# Designing an antibody Fv against a bacterial ABM domain-containing protein

Target, an ABM domain-containing protein: MAILMIHDVSDGRLAEYDRVIKALEAAGQGNPPGRLSHVAARKGDGYLVVDVWESQEAFDRFGQTLVPLLEQAGGRVPTPQIHPVHNVIKGA

Starting Fv, with heavy (HC) and light (LC) chains each numbered sequentially: VH: EVKLLESGGGLVQPGGSLKLSCAASGFNFRYSNMNWVRQAPGKGLEWIGEISYNGKTINYTPSLKDKFIISRDNAKNTLYLQMIKVRSEDTALYYCVRTAIWTHAIYSWGQGTLVTVSA VL: QAVVTQESALTTSPGETVTLTCRSSTGAVTDGQYTNWVQEKPDHLFTGLIGGVGSRLPGVPARFSGSLIGDKAALTITGAQTEDEAIYFCALVNDGIYVFGGGTKLTVL

Predicted structure:
Amino acid sequence: MAILMIHDVSDGRLAEYDRVIKALEAAGQGNPPGRLSHVAARKGDGYLVVDVWESQEAFDRFGQTLVPLLEQAGGRVPTPQIHPVHNVIKGA
Amino acid sequence: EVKLLESGGGLVQPGGSLKLSCAASGFNFRYSNMNWVRQAPGKGLEWIGEISYNGKTINYTPSLKDKFIISRDNAKNTLYLQMIKVRSEDTALYYCVRTAIWTHAIYSWGQGTLVTVSA
Amino acid sequence: QAVVTQESALTTSPGETVTLTCRSSTGAVTDGQYTNWVQEKPDHLFTGLIGGVGSRLPGVPARFSGSLIGDKAALTITGAQTEDEAIYFCALVNDGIYVFGGGTKLTVL
């Protein structure tokens, strides 16, 4: 069962997001197994991340890689919103 | 292979104290939430509490808050339960349980260690 | 503190579909609460079945599924097998507090 994950990081900055993405890429996790899509967008003074994961297990496993990198970036480890996916429609 | 091995159970007199341990291997202990759950003889499961991966957040069943102290040593991959002024109703199997940081999914259970409180 | 209520016992037959339920004393179970389903077999062998937002955990047979039905969490076993005879606990998670139900003894005859 696919899941939707939302990080709404109102106290975060895109420069911090970029550092975490680069750290993930350096660790070979730029395209982690089971992440079907990743979108980051500017929102006010912070940013919003929306992921679709093929399974909750894949997302839970990825957390073991992501959390250390978020801590190393000096930020809090935010609590994501997590929902079961009802439908996915891909663009052309 | 994930392994959760509880130890430190045994016979204890009412009013005594006891410290249980859970040795963990086969997963990233430092980045997992850890729990204690107990089962009294012939009874259901009772969640005691959860300690976050970094040890900064500890939640307890409210009625059990003053009876137990949960701690962890991430350098030793070990979870602890300090039992305080035990009573006969604390007789149970005590289980170490691994949960996911964000989804709270219960991924792994230990075999339990028996605590018997007897005069 | 919430009280979580399950059926005390249910009986089914091999090949039948059976649904176990899990109710909270504080109101409807919603997808804003995380739900776990755990199987207990002799002697005190506990296995997680369903966790989080209703996902089947690794290695769990496809006949097990979690859902929300009305105001309750539900575990459905589609095509029950004799080895499914066990005690099934649900746990509801709210604000980092887990509350287990009393467990349902499932008999498969």
């Amino acid at each position: 069962m696919a899941i939707l994950m939302i990080h709404d990081v109102s106290d975060g900055r895109l420069a911090e997001y970029d550092r975490v993405i680069k750290a993930l890429e350096a660790a070979g996790q730029g395209n982690p197994p089971g992440r079907l899509s990743h979108v980051a967008a500017r929102k006010g003074d912070g940013y919003l991340v929306v992921d679709v994961w093929e399974s909750q297990e894949a997302f839970d496993r990825f957390g073991q890689t992501l959390v250390p990198l978020l801590e190393q970036a000096g930020g809090r480890v935010p609590t994501p919103q997590i929902h079961p996916v009802h439908n996915v429609i891909k663009g052309a | 292979e994930v392994k959760l091995l509880e130890s430190g159970g045994g016979l204890v007199q009412p009013g005594g104290s006891l410290k249980l341990s859970c040795a963990a291997s086969g997963f990233n202990f430092r980045y997992s939430n850890m729990n204690w759950v107990r089962q009294a003889p012939g009874k259901g499961l009772e969640w005691i509490g959860e300690i976050s991966y970094n040890g900064k957040t500890i939640n307890y069943t409210p009625s059990l808050k003053d009876k137990f102290i949960i701690s962890r040593d991430n350098a030793k991959n070990t979870l602890y339960l300090q039992m305080i002024k035990v009573r006969s109703e604390d007789t149970a199997l005590y289980y170490c349980v691994r949960t996911a940081i964000w989804t709270h999914a219960i991924y792994s259970w230990g075999q339990g260690t028996l605590v018997t409180v007897s005069a | 503190q919430a009280v979580v209520t399950q059926e005390s016992a249910l009986t089914t037959s091999p090949g039948e579909t059976v649904t176990l339920t899990c109710r909270s004393s504080t109101g409807a179970v919603t997808d804003g609460q995380y739900t776990n389903w755990v199987q207990e077999k002799p002697d005190h062998l506990f296995t997680g079945l369903i966790g989080g937002v209703g996902s089947r955990l690794p290695g769990v047979p496809a006949r097990f599924s979690g859902s929300l039905i009305g105001d309750k969490a539900a575990l459905t076993i589609t095509g029950a097998q004799t080895e499914d005879e066990a005690i099934y606990f649900c746990a509801l998670v709210n604000d980092g507090i887990y509350v287990f139900g009393g467990g349902t003894k499932l008999t498969v005859l």

All structures and binding outcomes here are model predictions, with nothing measured experimentally.

## HC CDR3 and the target helix

HC T103R ranks far worse than the starting design. The original threonine sits against target Q56, F59 and D60 and hydrogen bonds to D60. Arginine might seem a natural partner for that aspartate, but the model cannot place this variant reliably. The long side chain probably does not fit a site that suits threonine.

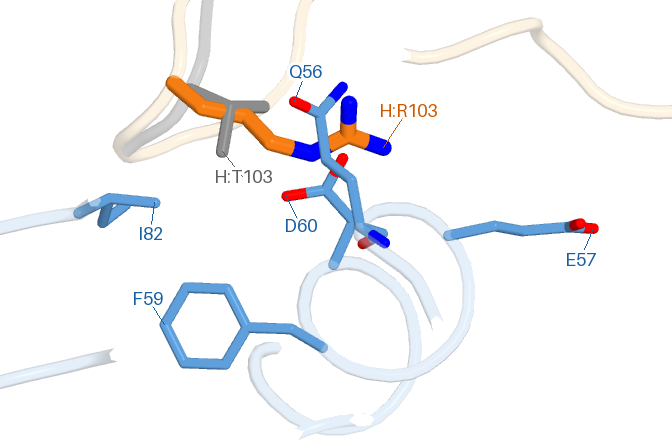
HC T103R overlaid on the earlier pose near target Q56, F59 and D60, with the old side chain gray, the new one orange and target residues blue. The close-ups each come from a single predicted structure, whose polar contacts are dashed; the text follows the consensus of the predictions, so the two can differ.

With HC A105T, computed binding goes up sharply, and this variant becomes the incumbent. The alanine only grazes target Q56 and D60, while threonine hydrogen bonds to Q56. A small polar side chain appears to reach the amide without crowding the loop.

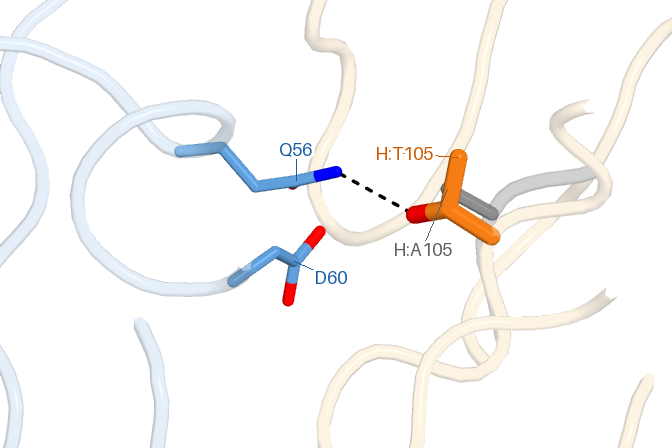
HC A105T beside target Q56 and D60.

HC W102F scores above the incumbent and is carried forward too. Tryptophan lies against target F59, G63, L66, V67, V77 and P80 and hydrogen bonds to the P78 backbone. Phenylalanine gives up that bond and V67 but rests against P78, suggesting that this hydrophobic patch suits a smaller, nonpolar ring. Elsewhere, HC R30 gains a salt bridge to target E71 as HC N54 loses its hydrogen bond there, and HC Y31 meets target V67.

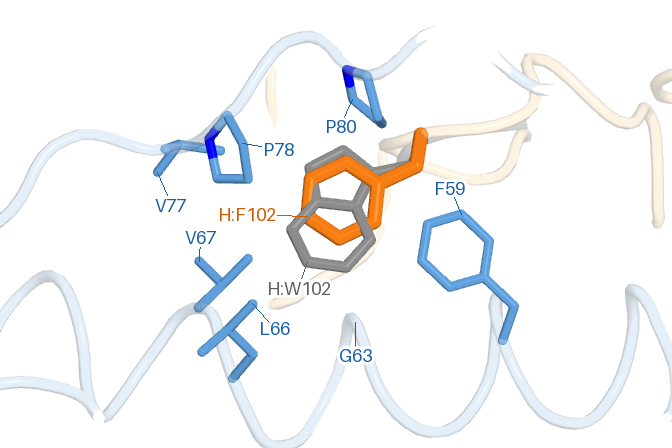
HC W102F among target F59, G63, L66, V67, V77, P78 and P80.

## Contacts around HC CDR3

HC R30H/I101G is expected to be a much weaker binder than the incumbent. The CDR1 arginine's salt bridge to target E71 disappears, as does the isoleucine's light contact with target V67, and neither replacement engages steadily. HC F102 also loses target L66 and P78. Lost charge and a more flexible CDR3 are both plausible causes, and this pair cannot separate them.

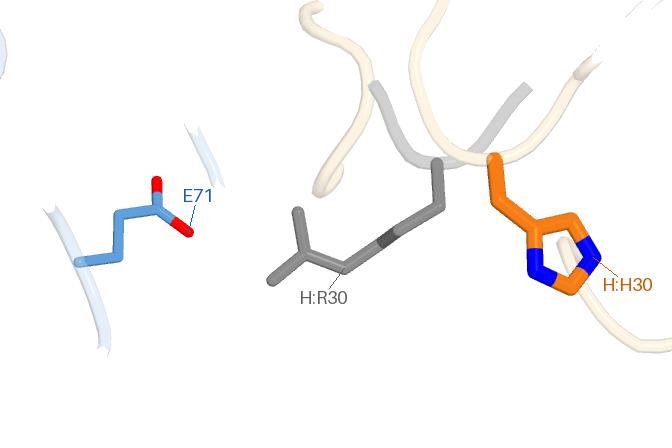
The HC R30H edit with target E71.

LC D31N, in CDR1, underperforms in silico. The aspartate lies against H83 on a target strand and hydrogen bonds to it, whereas asparagine only brushes target I82, H83 and P84. Their shapes are nearly identical, so the carboxylate is probably the better partner for this histidine.

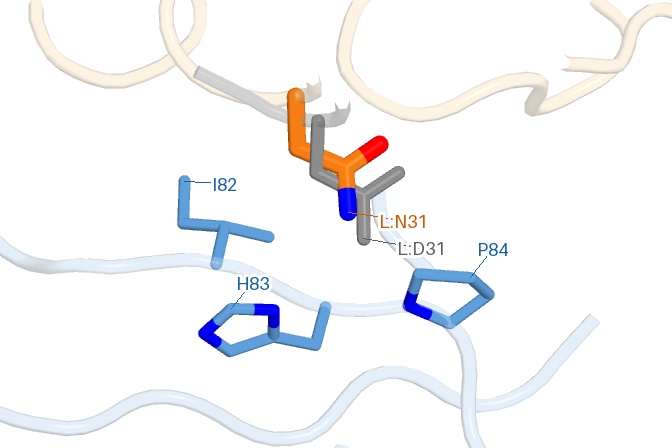
LC D31N next to target I82, H83 and P84.

Computed binding drops steeply with HC Y107F. This CDR3 ring still touches target D60, but without the hydroxyl it cannot hydrogen bond to it. The HC R30 salt bridge goes too, along with HC F102's contacts to target L66 and P78. I read this as a hydroxyl that helps position the whole binder.

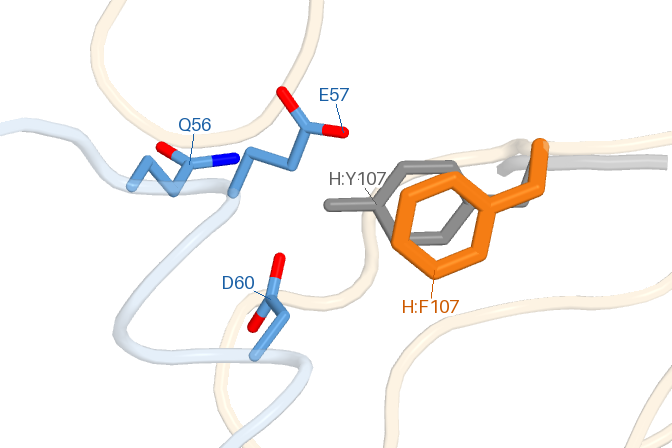
HC Y107F near target Q56, E57 and D60.

## HC CDR1, CDR2 and their neighbors

HC N28Y scores far below the incumbent. The CDR1 asparagine has only a glancing contact with target Q64, and tyrosine makes a fuller one. The contacts do not explain the loss, but more contact is evidently no guarantee of a better rank.

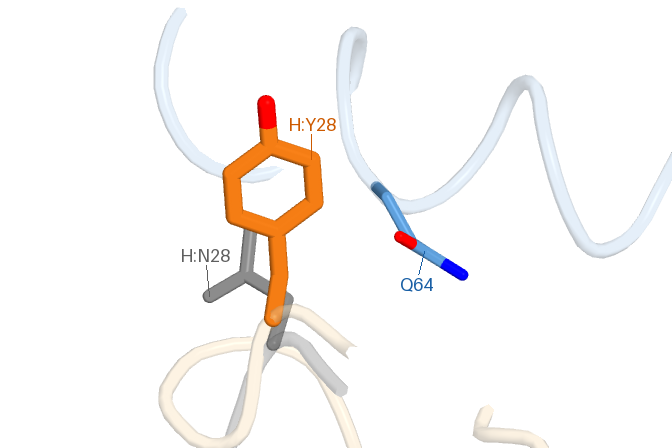
HC N28Y alongside target Q64.

HC Y53R/LC G52S, an edit in each CDR2, ranks much worse. Arginine trades the tyrosine's packing against target V67 and E71 for a salt bridge to E71, while serine, like the glycine before it, only skims target Q56. Meanwhile, HC R30 loses its own bridge to E71, and LC D31 its hydrogen bond to target H83. The arginines may compete for the glutamate, although neither edit is tested alone.

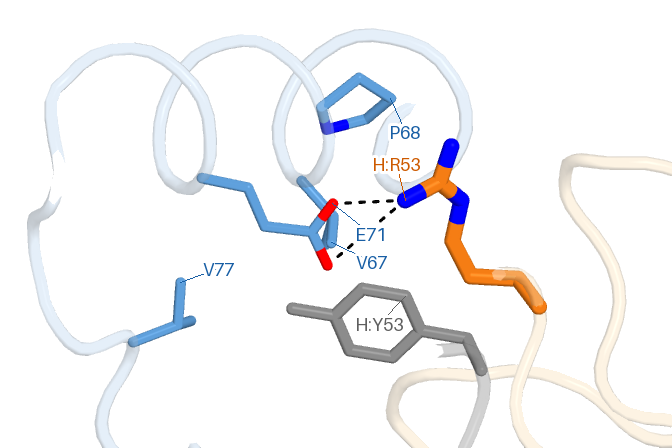
The HC Y53R edit near target V67, P68, E71 and V77.

HC Y31F is expected to bind more weakly. Tyrosine spans target Q64, V67 and P68, and phenylalanine keeps Q64 and P68 but lets go of V67. HC N28 gains a hydrogen bond to target Q64, yet the HC R30 salt bridge is lost. The hydroxyl may help seat the ring on this partly polar stretch of helix.

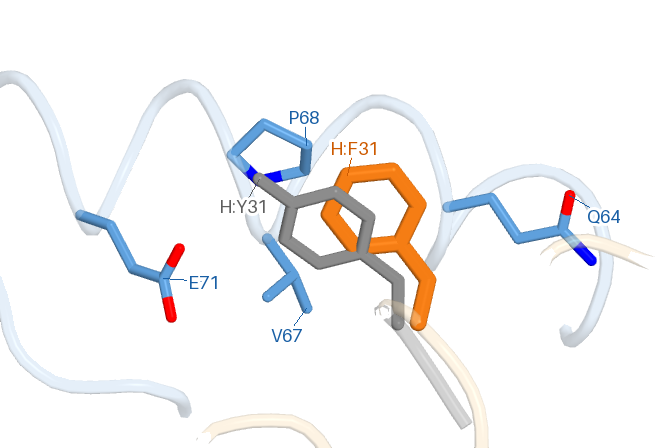
HC Y31F by target Q64, V67, P68 and E71.

## The LC framework and the aromatic contacts

LC G51N underperforms badly in silico. This framework glycine hydrogen bonds to target Q56 through its backbone, while asparagine merely leans on Q56. LC V53 and LC S55 lose their hydrogen bonds to that glutamine as well. Adding a side chain probably disturbs the close backbone approach that this network needs.

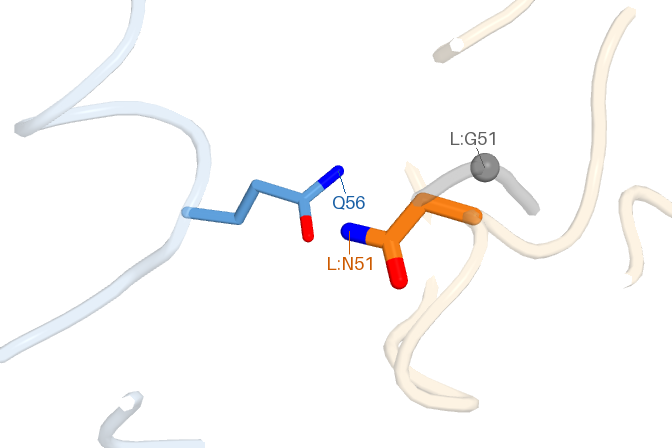
LC G51N beside target Q56.

For HC Y53F/LC D31N, computed binding falls a long way. Phenylalanine retains the tyrosine's contacts with target V67 and E71 and adds V77, but HC Y31 loses V67. The asparagine again forfeits the hydrogen bond to target H83. Since LC D31N alone costs less, removing the HC Y53 hydroxyl probably adds to the penalty.

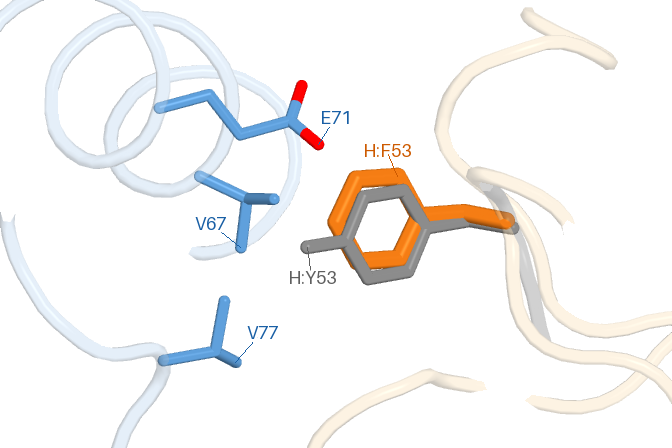
The HC Y53F edit near target V67, E71 and V77.

HC F102Y ranks far below the incumbent. Tyrosine keeps target F59, G63, V77 and P80 and picks up V67, but loses L66 and P78. A hydroxyl is likely costly to bury among these nonpolar residues. Together with the tryptophan result, this points to a preference for a compact ring with no polar group.

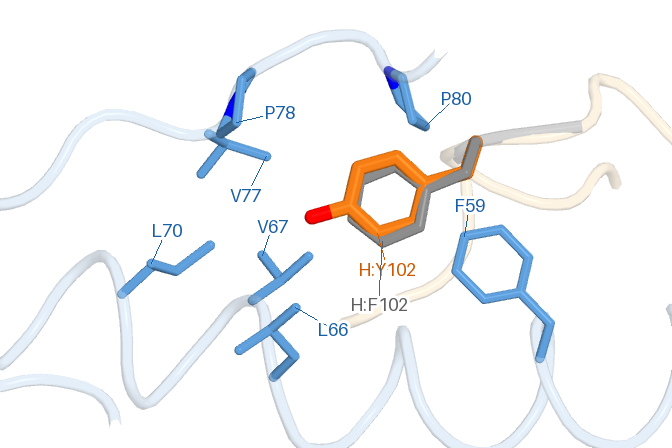
HC F102Y among target F59, L66, V67, L70, V77, P78 and P80.

## Along the helix and into LC CDR2

HC A100R/LC V53L is predicted to be a far weaker binder. The CDR3 alanine simply rests against target D60, while arginine forms salt bridges to both E57 and D60. However, leucine loses the valine's backbone hydrogen bond to target Q56 and its close fit against I82, H83 and P84. HC F102 also slips off target G63, L66 and P78. Either edit could be responsible, and the new charge pairs do not compensate.

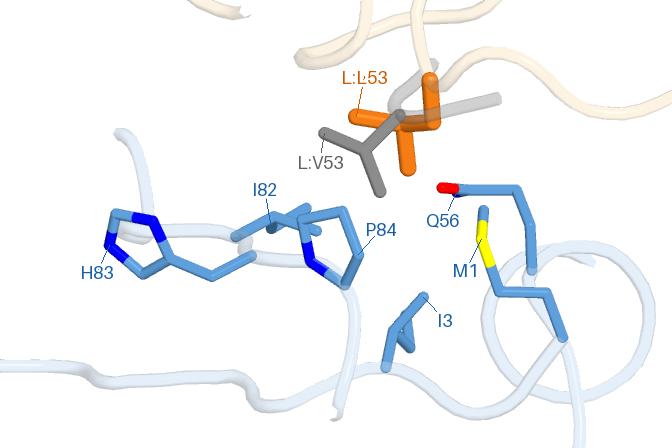
The LC V53L edit near target M1, I3, Q56, I82, H83 and P84.

HC A100N scores below the incumbent. Like alanine, asparagine touches target D60, and its amide gains no hydrogen bond there. HC Y31 shifts, bonding to target E71 but losing its packing against Q64. Space beside D60 may be tight, which would also fit the arginine variant.

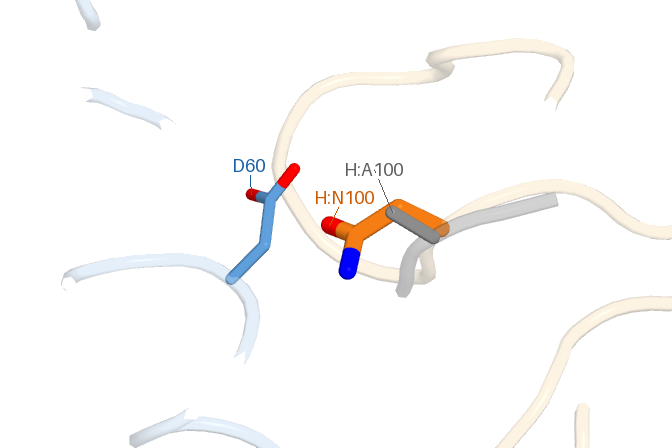
HC A100N against target D60.

Computed binding goes down heavily with HC Y31N. Asparagine stays on target Q64 and hydrogen bonds to its backbone, but abandons V67 and P68, and the HC R30 salt bridge is lost. Phenylalanine does less harm here, so the ring's coverage of the helix seems to matter, with tyrosine the best of those tried.

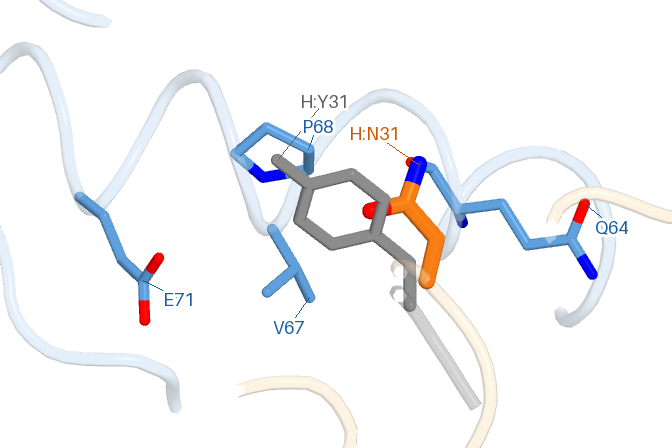
HC Y31N near target Q64, V67, P68 and E71.

HC I101W ranks much worse. Isoleucine only grazes target V67, whereas tryptophan presses against both V67 and V77. At the same time, HC Y31 loses V67 and HC R30 loses its bridge to target E71. The bulky ring appears to win its contacts by displacing CDR1.

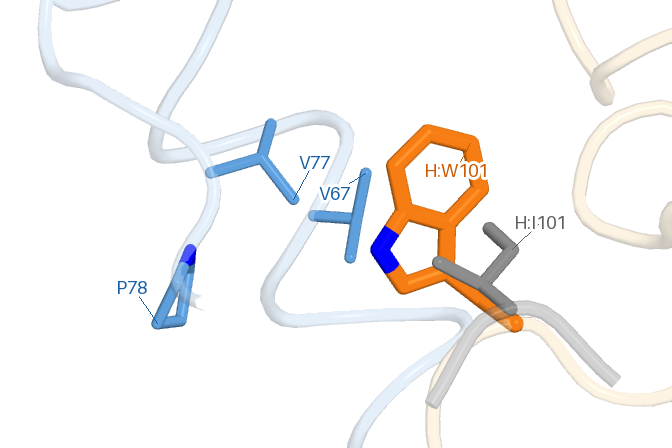
HC I101W beside target V67, V77 and P78.

HC A100G/LC V53Y outperforms the incumbent in silico and takes its place. Glycine has less contact with target D60 than alanine does. Tyrosine keeps target P84 but gives up the valine's I82 and H83 contacts and backbone bond to Q56. Elsewhere, HC N28 and the HC Y31 backbone gain hydrogen bonds to target Q64, and HC Y31 also bonds to E71, though HC F102 loses target P80 and HC T103 loses target F59. The binder may settle more favorably along the helix, but the credit belongs to the pair.

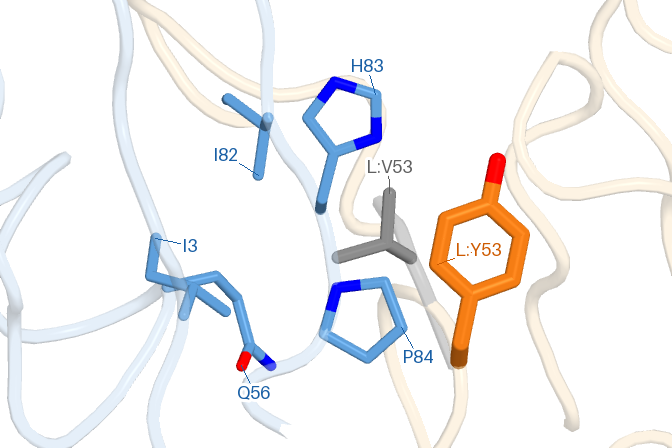
The LC V53Y edit near target I3, Q56, I82, H83 and P84.

LC S55Y is expected to bind more weakly than this new incumbent. The serine hydrogen bonds to target Q56 and the M1 backbone. Tyrosine instead lies along target S55, Q56 and E57 and bonds to E57. HC T105 regains a hydrogen bond to target Q56, but those from HC N28 and HC Y31 to target Q64 vanish. The larger residue may shift the binder enough to loosen the HC CDR1 side.

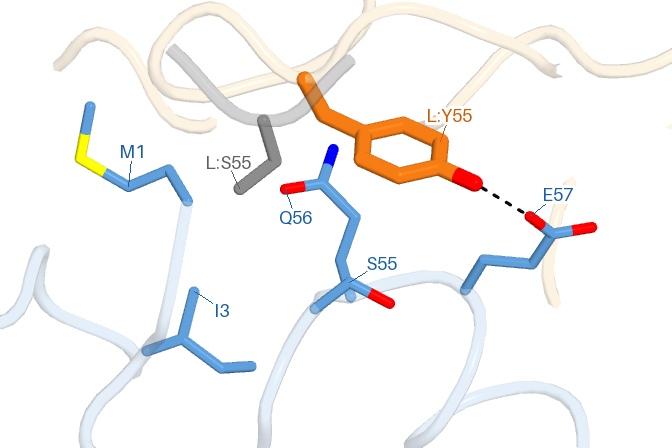
LC S55Y near target M1, I3, S55, Q56 and E57.

## The whole interface

The best design carries HC A100G/W102F/A105T and LC V53Y. It ranks far better than the start, and its interface is predicted with confidence.

Final Fv: VH: EVKLLESGGGLVQPGGSLKLSCAASGFNFRYSNMNWVRQAPGKGLEWIGEISYNGKTINYTPSLKDKFIISRDNAKNTLYLQMIKVRSEDTALYYCVRTGIFTHTIYSWGQGTLVTVSA VL: QAVVTQESALTTSPGETVTLTCRSSTGAVTDGQYTNWVQEKPDHLFTGLIGGYGSRLPGVPARFSGSLIGDKAALTITGAQTEDEAIYFCALVNDGIYVFGGGTKLTVL

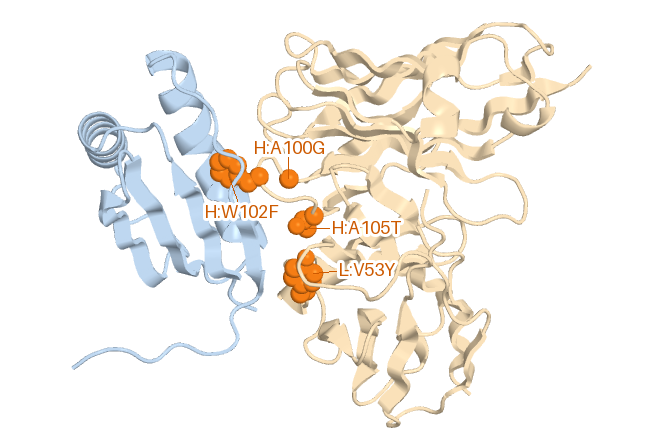
The final complex, with the target pale blue, the binder pale orange and side chains that differ from the start shown as orange spheres.

The predictions favor an HC CDR3 that combines a nonpolar anchor with hydroxyl contacts. Phenylalanine at HC 102 fits the patch around target F59, L66, V67 and P78, with the moderately sized HC I101 beside it. HC T103 and HC Y107 hydrogen bond to target D60. Threonine at HC 105 sits against target Q56, although its hydrogen bond is absent from the final model. HC 100 seems best kept small.

Farther along the helix, the favored arrangement has tyrosines at HC 31 and HC 53 covering target V67, HC N28 bonding to target Q64, and HC R30 pairing with target E71. On the other side, the model prefers aspartate at LC 31 for target H83, and glycine at LC 51 and serine at LC 55 near target Q56. LC Y53 against target P84 is supported only together with HC G100.

The predictions argue against adding arginines just because the target is acidic, stripping hydroxyls from interface tyrosines, putting a polar group on the HC 102 ring, and adding bulk at HC 28, HC 101 or LC 55. Judge each new contact by what it costs the rest of the interface.